# Designing an antibody Fv against Spy1258

The target is UPF0213 protein MGAS10750_Spy1258 from Streptococcus pyogenes serotype M4.

Target sequence: MTTKKAYMYVLECVDKTLYTGYTTDLKKRLATHNAGKGAKYTRYRLPVSLLYYEVFDSKEAAMSAEALFKKRKTRSQKLAYIATHQKEKKNH

Starting Fv, numbered sequentially along each chain: VH: QVQLQQSGAELVRPGTSVKVSCKASGYTFTKYIIQWIKQRPGQGLEWIGVIQPRVGTIDYNANFKGKATLTADKSSSIVYMQLSSLTSDDSAVYFCARSYNLSALGPGYWGQGTTLTVSS VL: DVVMTQTPLSLPVSLGDQASISCSSSQSVEDENGNNYLHWYLQKPGQSPKLLIYKASNRASGVPDRFSGSGSGTYFTLKISRVEAEDLGVYFCSQFFRGQGTFGGGTKLEIK

Predicted starting complex, target first:
């Protein structure tokens, strides 16, 4: 049996703003955003690109991570977090 | 330079439809949203809706759902607004506007306006 | 719907005075990135509105530095440090946030 993966993800919009979401399918969700069928925030800031993501073993864990990232961090803190966690992954 | 050229004034009868055009030039048409705004004489500005020409996404002010229909023609760089079932309340100047830049999103560059008069 | 409320409705001034116009919104227009989607316009009779300030505090190209905008969230102010004759007309605030737009009712800046 396959374990259902879930993701907290961060998009960079055309205006360089960040959008945080969760999904069970990153490729599908990114395509939905770029088709103008995603969130109202992104649909007028196209194109968007995937900047960062984290993998979770449940939908609930991904949703919780999304909420904390979105609400508990400023833009500068989000970028610093991403840079640190991408750098750490690269070093492994 | 960014330019939005609107079609000319319209004098029409109640119950008919009209289609106003907004031809864009001086920029990459699909990069920027276009909004439509209504202004009745001596009154304020009323937002009608927005279209993203890149993918054809549209949002309307609830008060204009069923009244206004926005479309875009990418090959000619024209946005259209059709108003249906016209009444005297539809008599106004109508503006199209492009966002100022990619981050501002609100109206930035305005067309010259199209005067619509609905009379019996 | 986000309701935009401007005060005052009419602002009589003498040339050279400082002028201040307020705009409040029924909901925050600040996004998760700290941007405030509040814009200011001047409309002169028979003309299209002209953008003065975008995203609360940024002057549009060609707008004199005597115009300044400030505020965040739900309360915003446009200031003119020294009113000139070409500044007379009707000022509008607007918001466009998440695919919806609304305008304030306008403030007429006029000579006493």
């Amino acid at each position: 049996m396959t374990t259902k993966k879930a993701y907290m993800y961060v998009l960079e919009c055309v205006d360089k703003t960040l959008y945080t979401g969760y999904t069970t399918d990153l490729k599908k969700r990114l395509a939905t955003h770029n088709a103008g069928k995603g969130a109202k925030y992104t649909r007028y800031r196209l194109p968007v690109s995937l900047l960062y993501y984290e993998v979770f073993d449940s939908k609930e864990a991904a949703m919780s991570a999304e909420a904390l990232f979105k609400k508990r961090k400023t833009r500068s803190q989000k970028l610093a977090y991403i840079a640190t966690h991408q750098k750490e992954k690269k070093n492994h | 330079q960014v330019q939005l050229q609107q079609s000319g004034a319209e004098l029409v009868r109640p119950g008919t439809s009209v289609k106003v055009s907004c031809k864009a030039s001086g920029y990459t048409f699909t990069k920027y949203i276009i909004q439509w705004i209504k202004q009745r004489p001596g009154q304020g500005l009323e937002w009608i809706g927005v279209i993203q020409p890149r993918v054809g996404t549209i949002d309307y002010n609830a008060n204009f759902k069923g009244k206004a229909t926005l479309t875009a023609d990418k090959s000619s760089s024209i946005v259209y607004m059709q108003l249906s079932s016209l009444t005297s309340d539809d008599s106004a100047v109508y503006f199209c506007a492009r966002s100022y830049n990619l981050s501002a999103l609100g109206p930035g560059y305005w067309g010259q306006g199209t005067t619509l008069t609905v009379s019996s | 719907d986000v309701v935009m409320t401007q005060t005052p409705l009419s602002l009589p001034v003498s040339l050279g005075d400082q002028a201040s116009i307020s705009c409040s919104s029924s909901q925050s227009v600040e996004d998760e990135n700290g941007n405030n989607y509040l814009h200011w316009y001047l409309q002169k009779p028979g003309q299209s509105p002209k953008l003065l300030i975008y995203k609360a505090s940024n002057r549009a190209s060609g707008v004199p530095d005597r115009f300044s905008g400030s505020g965040s969230g739900t309360y915003f102010t446009l200031k003119i440090s020294r009113v000139e004759a070409e500044d007379l007309g009707v000022y509008f605030c607007s918001q466009f946030f998440r695919g919806q737009g609304t305008f304030g009712g306008g403030t007429k800046l006029e000579i006493k």

Nothing here is measured in a lab: every structure and every outcome is a computer prediction.

## CDR-H2, CDR-H3 and the light-chain loops

Problem 1. Each step edits the running best, initially the starting design. What do heavy D59→S in CDR-H2 and light N33→R in CDR-L1 do?

Solution. They are predicted to destabilize the complex greatly, leaving no reliable pose. Heavy D59 forms a salt bridge with target R43 and a hydrogen bond with target Y44, while light N33 hydrogen-bonds to target Y41 and the target L18 backbone. Serine lacks the charge and arginine is much longer than asparagine, so either could be responsible.

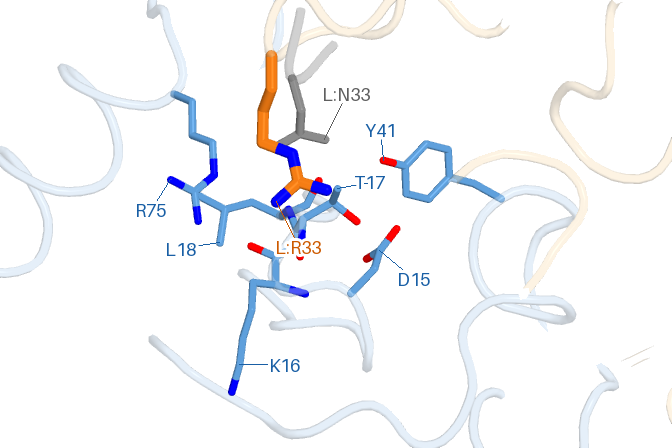
Light N33→R, overlaid on the earlier pose near target T17, L18 and Y41, with the old side chain gray, the new one orange and target residues blue. Throughout, dashed lines are the polar contacts of just the one model drawn; the text follows the consensus of the predictions, so the two can differ.

Problem 2. How does heavy D59→W fare with heavy L105→S in CDR-H3?

Solution. A large destabilization is predicted, and the binding geometry becomes uncertain. Tryptophan cannot replace the salt bridge to target R43, and serine offers little of the surface that leucine rests against target R45. The starting design remains the running best.

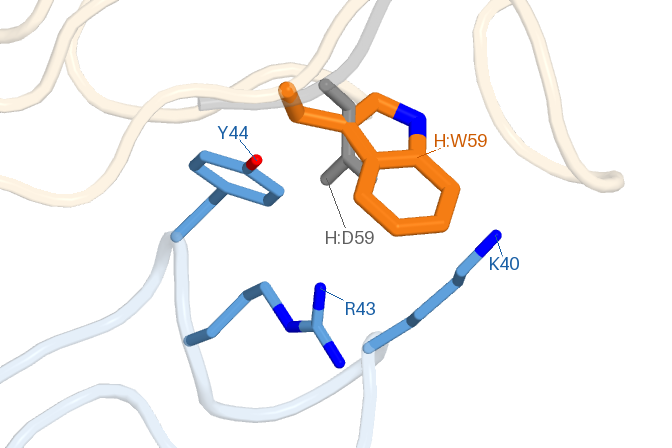
Heavy D59→W, overlaid on the earlier pose beside target R43 and Y44.

Problem 3. What follows from heavy L102→K in CDR-H3 and light E30→V in CDR-L1?

Solution. The pair is predicted to stabilize the complex, and both edits enter the running best. Lysine lies against target V14 as leucine does, and heavy R54 gains contact with target L46. Neither residue at light 30 touches the target consistently. Lysine might suit the nearby acidic target D15, but no salt bridge appears, so the cause is unclear.

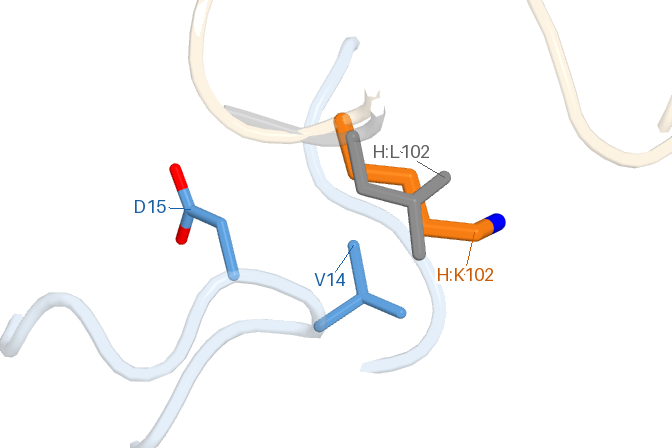
Heavy L102→K beside target V14 and D15.

Problem 4. What happens with heavy K102→Y and, in CDR-L3, light R98→W?

Solution. The modelled complex is far less stable and has no dependable pose. In the running best, heavy K102 meets target V14 and light R98 meets target Y41. Rigid rings may fit poorly where these flexible chains lie, though the two effects cannot be separated.

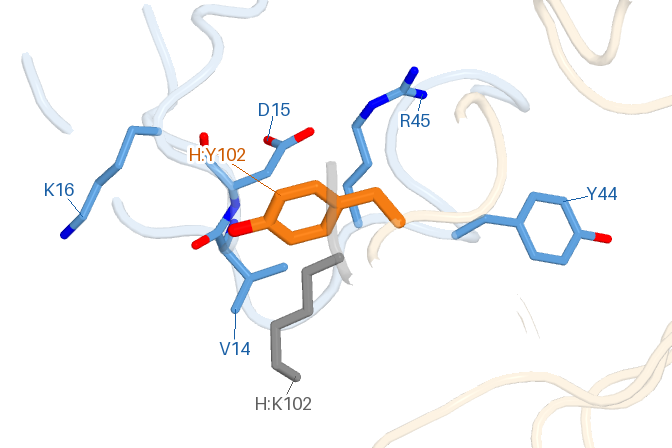
Heavy K102→Y, overlaid on the earlier pose near target V14 and D15.

Problem 5. What if heavy D59→W is paired with its neighbor, heavy I58→L?

Solution. This is predicted to destabilize the complex severely, with no clear pose. Heavy I58 only grazes target Y44, and leucine is a conservative replacement. Suspicion therefore falls on losing the bonds from heavy D59 to target R43 and Y44.

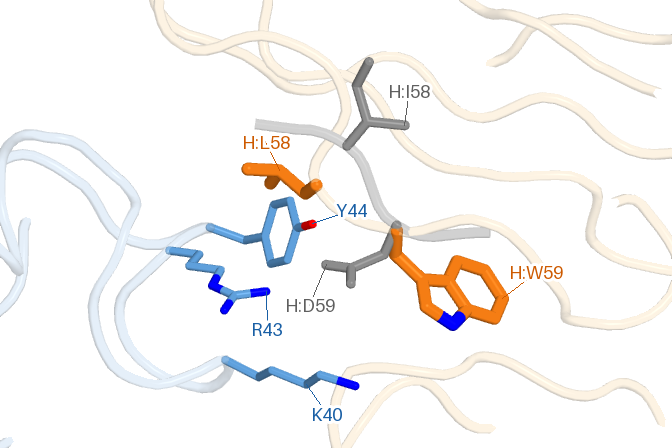
Heavy D59→W and I58→L, overlaid on the earlier pose near target R43 and Y44.

## CDR-L1 and CDR-L3

Problem 6. How does the complex respond to light Y37→N and light R98→E?

Solution. It is predicted to become more stable, and both edits are carried forward. Light 98 shifts from target Y41 to target K40, and an acid plausibly suits this basic helix better than arginine, although no salt bridge is seen. Heavy Q52 gains a hydrogen bond to the target R43 backbone. The gain comes despite lost hydrogen bonds from light 37 to target R45, light D31 to target Y41, and light E32 to target T20.

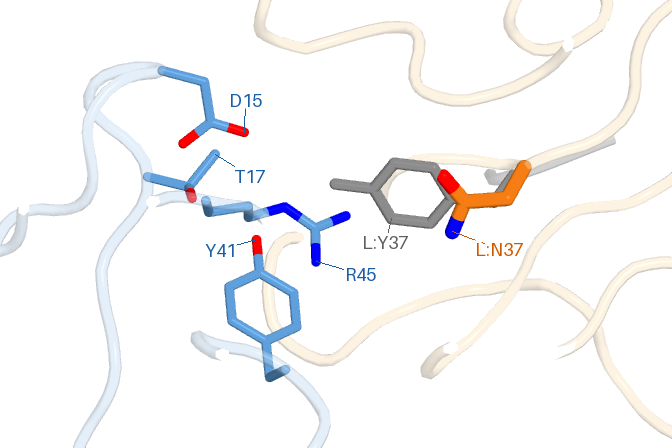
Light Y37→N near target Y41 and R45.

Problem 7. What comes of the reversion light N37→Y together with light F97→L?

Solution. They are predicted to stabilize the complex, giving a new running best. Tyrosine reaches target R45 again, hydrogen-bonding and packing where asparagine hardly touches. Light L97 contacts target Y41 and bonds to target R45 through its backbone, whereas the preceding phenylalanine has no steady contact. Light D31 also recovers its bond to target Y41. Either edit may drive the gain.

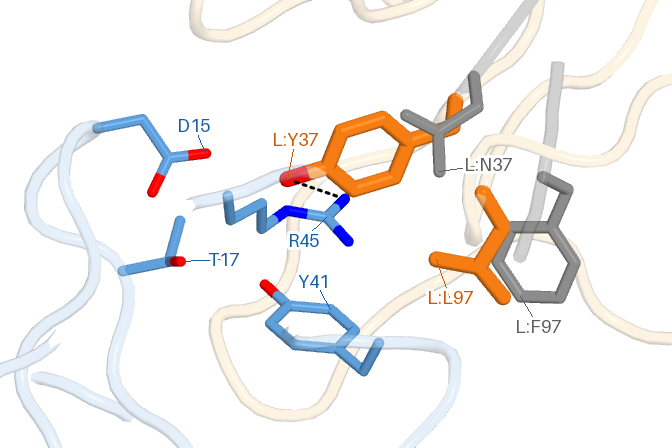
Light N37→Y and F97→L near target Y41 and R45.

## The loops around target Y41 and Y44

Problem 8. What is the effect of heavy Q52→F in CDR-H2 with light N33→Y?

Solution. Predicted stability falls sharply. Phenylalanine touches target Y44 and L46 but cannot make glutamine's hydrogen bond to the target R43 backbone. Tyrosine keeps the bond to the target L18 backbone, yet loses asparagine's bonds to target Y41 and R75. Ring packing seems a poor trade for these polar links.

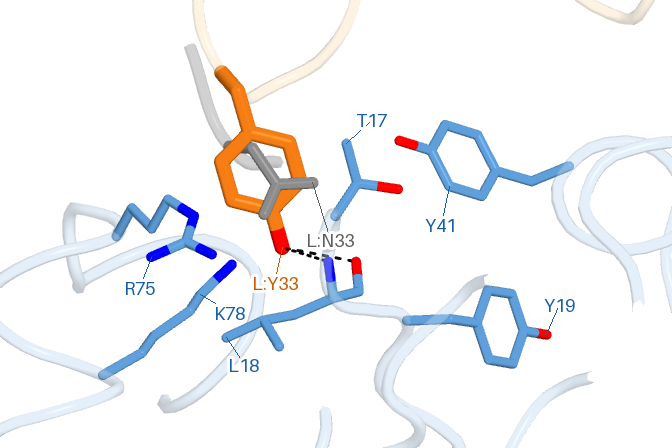
Light N33→Y among target L18, Y41 and R75.

Problem 9. Where do heavy L105→R and light E98→Q lead?

Solution. They are expected to destabilize the complex greatly, and no trustworthy pose emerges. Heavy L105 sits against target Y44 and R45, where another arginine could be repelled. Glutamine also removes the negative charge beside target K40.

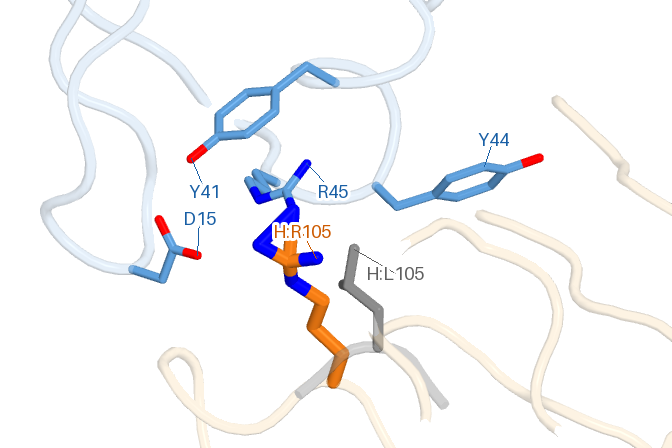
Heavy L105→R near target Y44 and R45.

Problem 10. How do heavy S103→T in CDR-H3 and light D31→S in CDR-L1 fare?

Solution. The prediction is a much less stable complex. Threonine makes fuller contact with target D15, but serine touches target Y41 without aspartate's hydrogen bond. Light N33 also loses its bond to target R75. A loosened CDR-L1 is a plausible cause, though threonine may contribute.

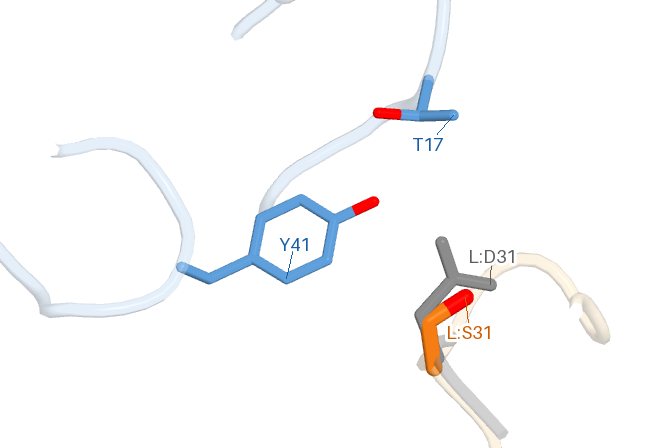
Light D31→S near target T17 and Y41.

Problem 11. What do heavy D59→P and light E98→F do together?

Solution. They are predicted to destabilize the complex strongly, leaving its arrangement unresolved. Both remove acids facing basic residues, target R43 and K40 respectively. Proline also cannot supply the hydrogen bond to target Y44 and may strain the backbone.

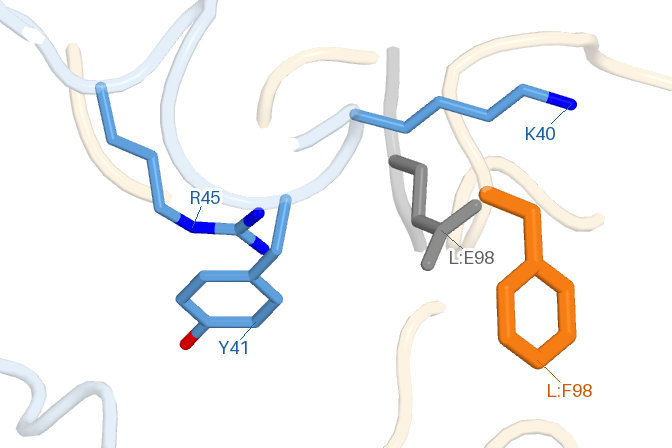
Light E98→F, overlaid on the earlier pose near target K40 and Y41.

Problem 12. What results from heavy V55→M in CDR-H2 and light N33→P?

Solution. Computed stability drops steeply, with no convincing pose. Heavy V55 nestles against target A35 and L46, where methionine may be too long. Proline has no side-chain amide to reproduce the bonds from light N33 to target L18, Y41 and R75.

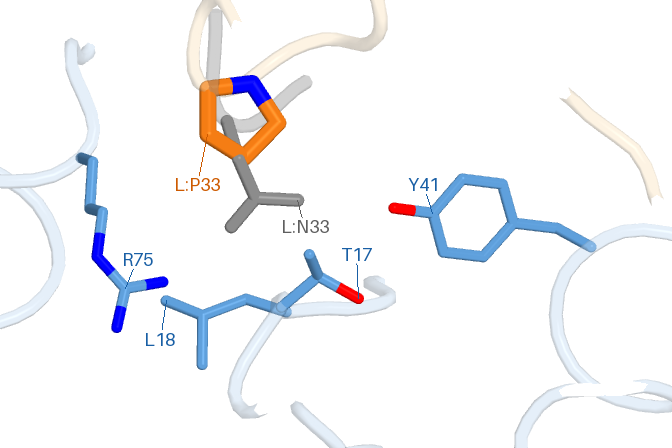
Light N33→P near target L18, Y41 and R75.

Problem 13. How does CDR-H2 respond to heavy T57→F and heavy D59→F?

Solution. The edits are predicted to destabilize the complex greatly, and the pose is again uncertain. Heavy T57 hydrogen-bonds to the target G36 backbone and, like heavy D59, engages target R43 and Y44. Two nonpolar rings probably crowd this patch while leaving its polar groups without partners.

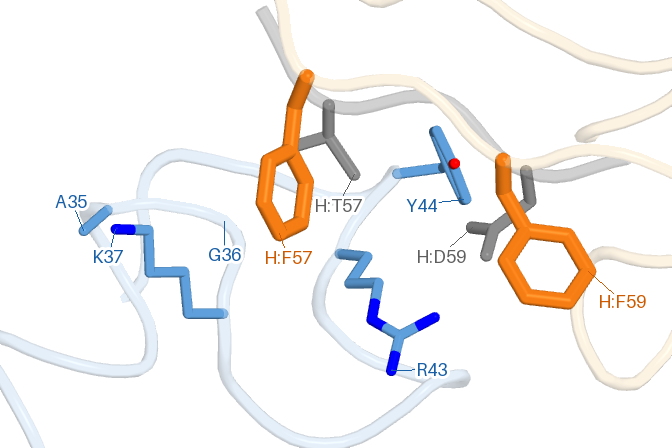
Heavy T57→F and D59→F, overlaid on the earlier pose near target G36, R43 and Y44.

## CDR-L3 and the loops around target R45

Problem 14. What happens with light L97→F and light E98→Y?

Solution. The pair is predicted to destabilize the complex, though less drastically than the edits in step 13. Phenylalanine keeps the contacts with target Y41 and R45, so these do not require leucine. Tyrosine touches target K40 and Y41 but carries no charge. Heavy T57 loses its bond to target G36, and both heavy T57 and L105 lose target Y44, suggesting that the added bulk shifts the fit.

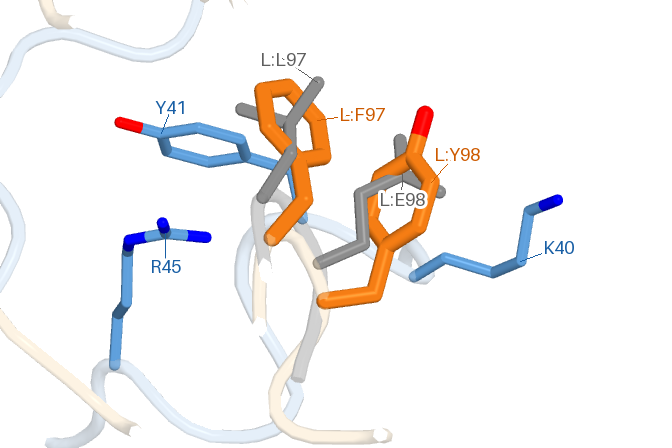
Light L97→F and E98→Y near target K40, Y41 and R45.

Problem 15. What follows from heavy V50→Y in CDR-H2 and light Y37→T?

Solution. A major destabilization is predicted, without a well-defined pose. Tyrosine may crowd target Y44, which the small valine touches, and threonine is probably too short to bond to target R45. Since step 6 tolerates a short residue at light 37, crowding is the likelier explanation.

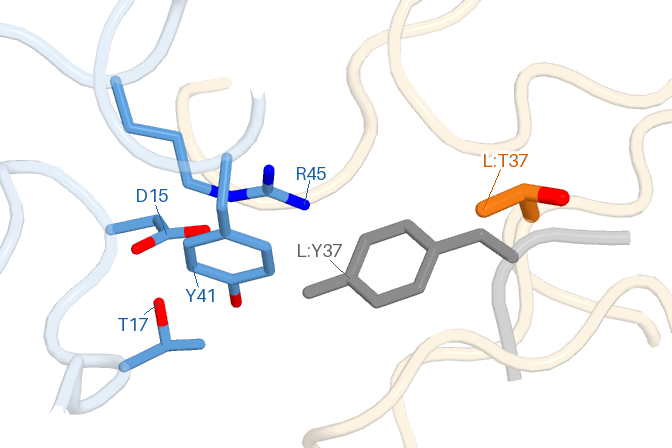
Light Y37→T near target Y41 and R45.

Problem 16. How do heavy L105→M and light N33→H affect the complex?

Solution. They are predicted to destabilize it substantially. Methionine preserves the packing on target Y44 and R45. Histidine keeps the bond to the target L18 backbone but loses those to target Y41 and R75, while light E32 slips off target L18 and Y19. As in step 8, that backbone bond alone appears insufficient.

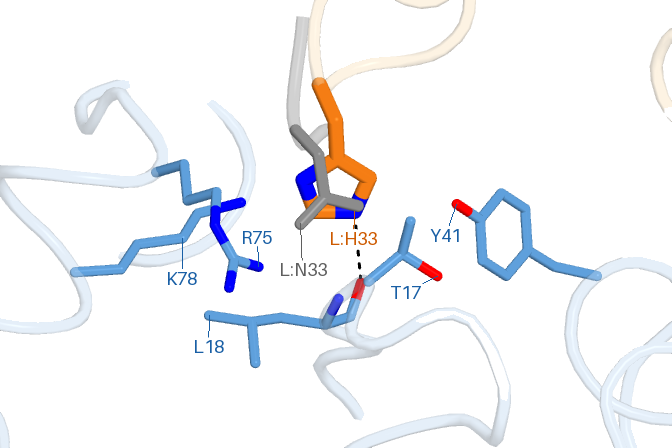
Light N33→H among target L18, Y41 and R75.

Problem 17. What is the outcome of heavy V50→F with heavy L105→F?

Solution. The complex is predicted to be far less stable. Both rings still touch target Y44, and heavy F105 also meets target R45. However, heavy Q52 loses target Y44 and its bond to the target R43 backbone, and heavy R54 loses target P47. The larger side chains may push CDR-H2 out of position.

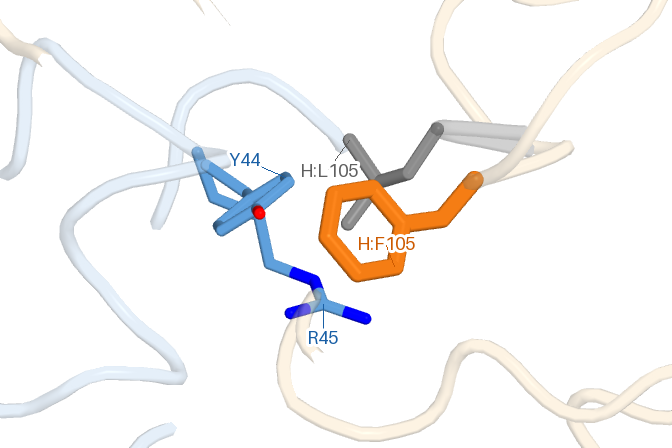
Heavy L105→F beside target Y44 and R45.

Problem 18. What do heavy L105→I and, in CDR-L1, light N35→T do?

Solution. They are predicted to destabilize the complex, and are not kept. Isoleucine, which branches closer to the backbone, retains target R45 but loses target Y44. Threonine gives up a faint contact with target T17. Light Q100 gains a hydrogen bond to target K40, but heavy K102 leaves target V14 and light L97 leaves target Y41, so lost packing may outweigh it.

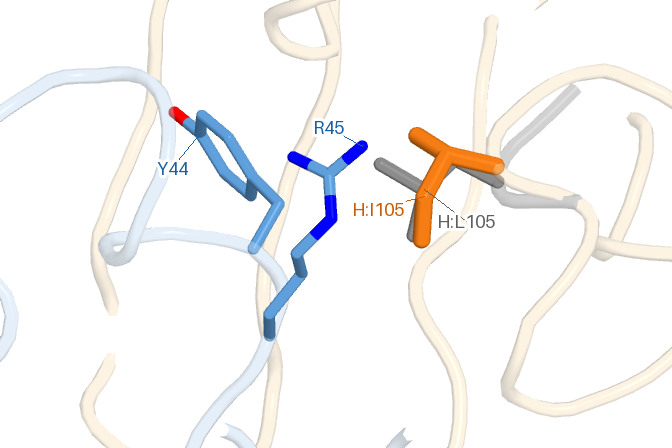
Heavy L105→I beside target Y44 and R45.

## What the target wants from a binder

The best design overall comes from step 7. It carries heavy L102→K and light E30→V, F97→L and R98→E, and is predicted to form a far more stable complex than the start, with a confident pose.

Final Fv: VH: QVQLQQSGAELVRPGTSVKVSCKASGYTFTKYIIQWIKQRPGQGLEWIGVIQPRVGTIDYNANFKGKATLTADKSSSIVYMQLSSLTSDDSAVYFCARSYNKSALGPGYWGQGTTLTVSS VL: DVVMTQTPLSLPVSLGDQASISCSSSQSVVDENGNNYLHWYLQKPGQSPKLLIYKASNRASGVPDRFSGSGSGTYFTLKISRVEAEDLGVYFCSQFLEGQGTFGGGTKLEIK

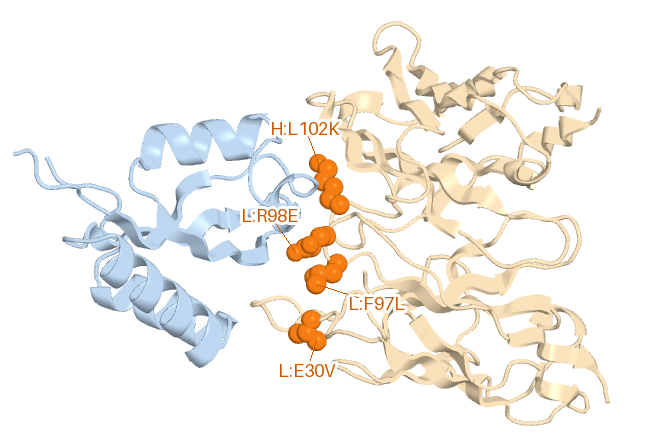
The whole final complex, with the target pale blue, the binder pale orange and side chains that differ from the start as orange spheres.

Because every step pairs two edits, the preferences at single positions are inferences. Around target R43 and Y44, the predictions favor an acid at heavy D59, hydrogen bonds to the target backbone from heavy Q52 and T57, and compact aliphatic packing from heavy I33, V50 and L105. Heavy V55 covers target A35 and L46, and heavy K102 rests on target V14.

In the light chain, they favor a small amide at N33 that links target L18, Y41 and R75, with light D31 also bonding to target Y41. Light E32, never edited, bonds to target T20 and K78. Light Y37 and the light L97 backbone hold target R45, while acidic light E98 faces target K40.

The predictions argue against removing the acids at heavy 59, light 31 and light 98, replacing light N33, adding positive charge near target K40 or R45, and crowding target Y44 with aromatic rings.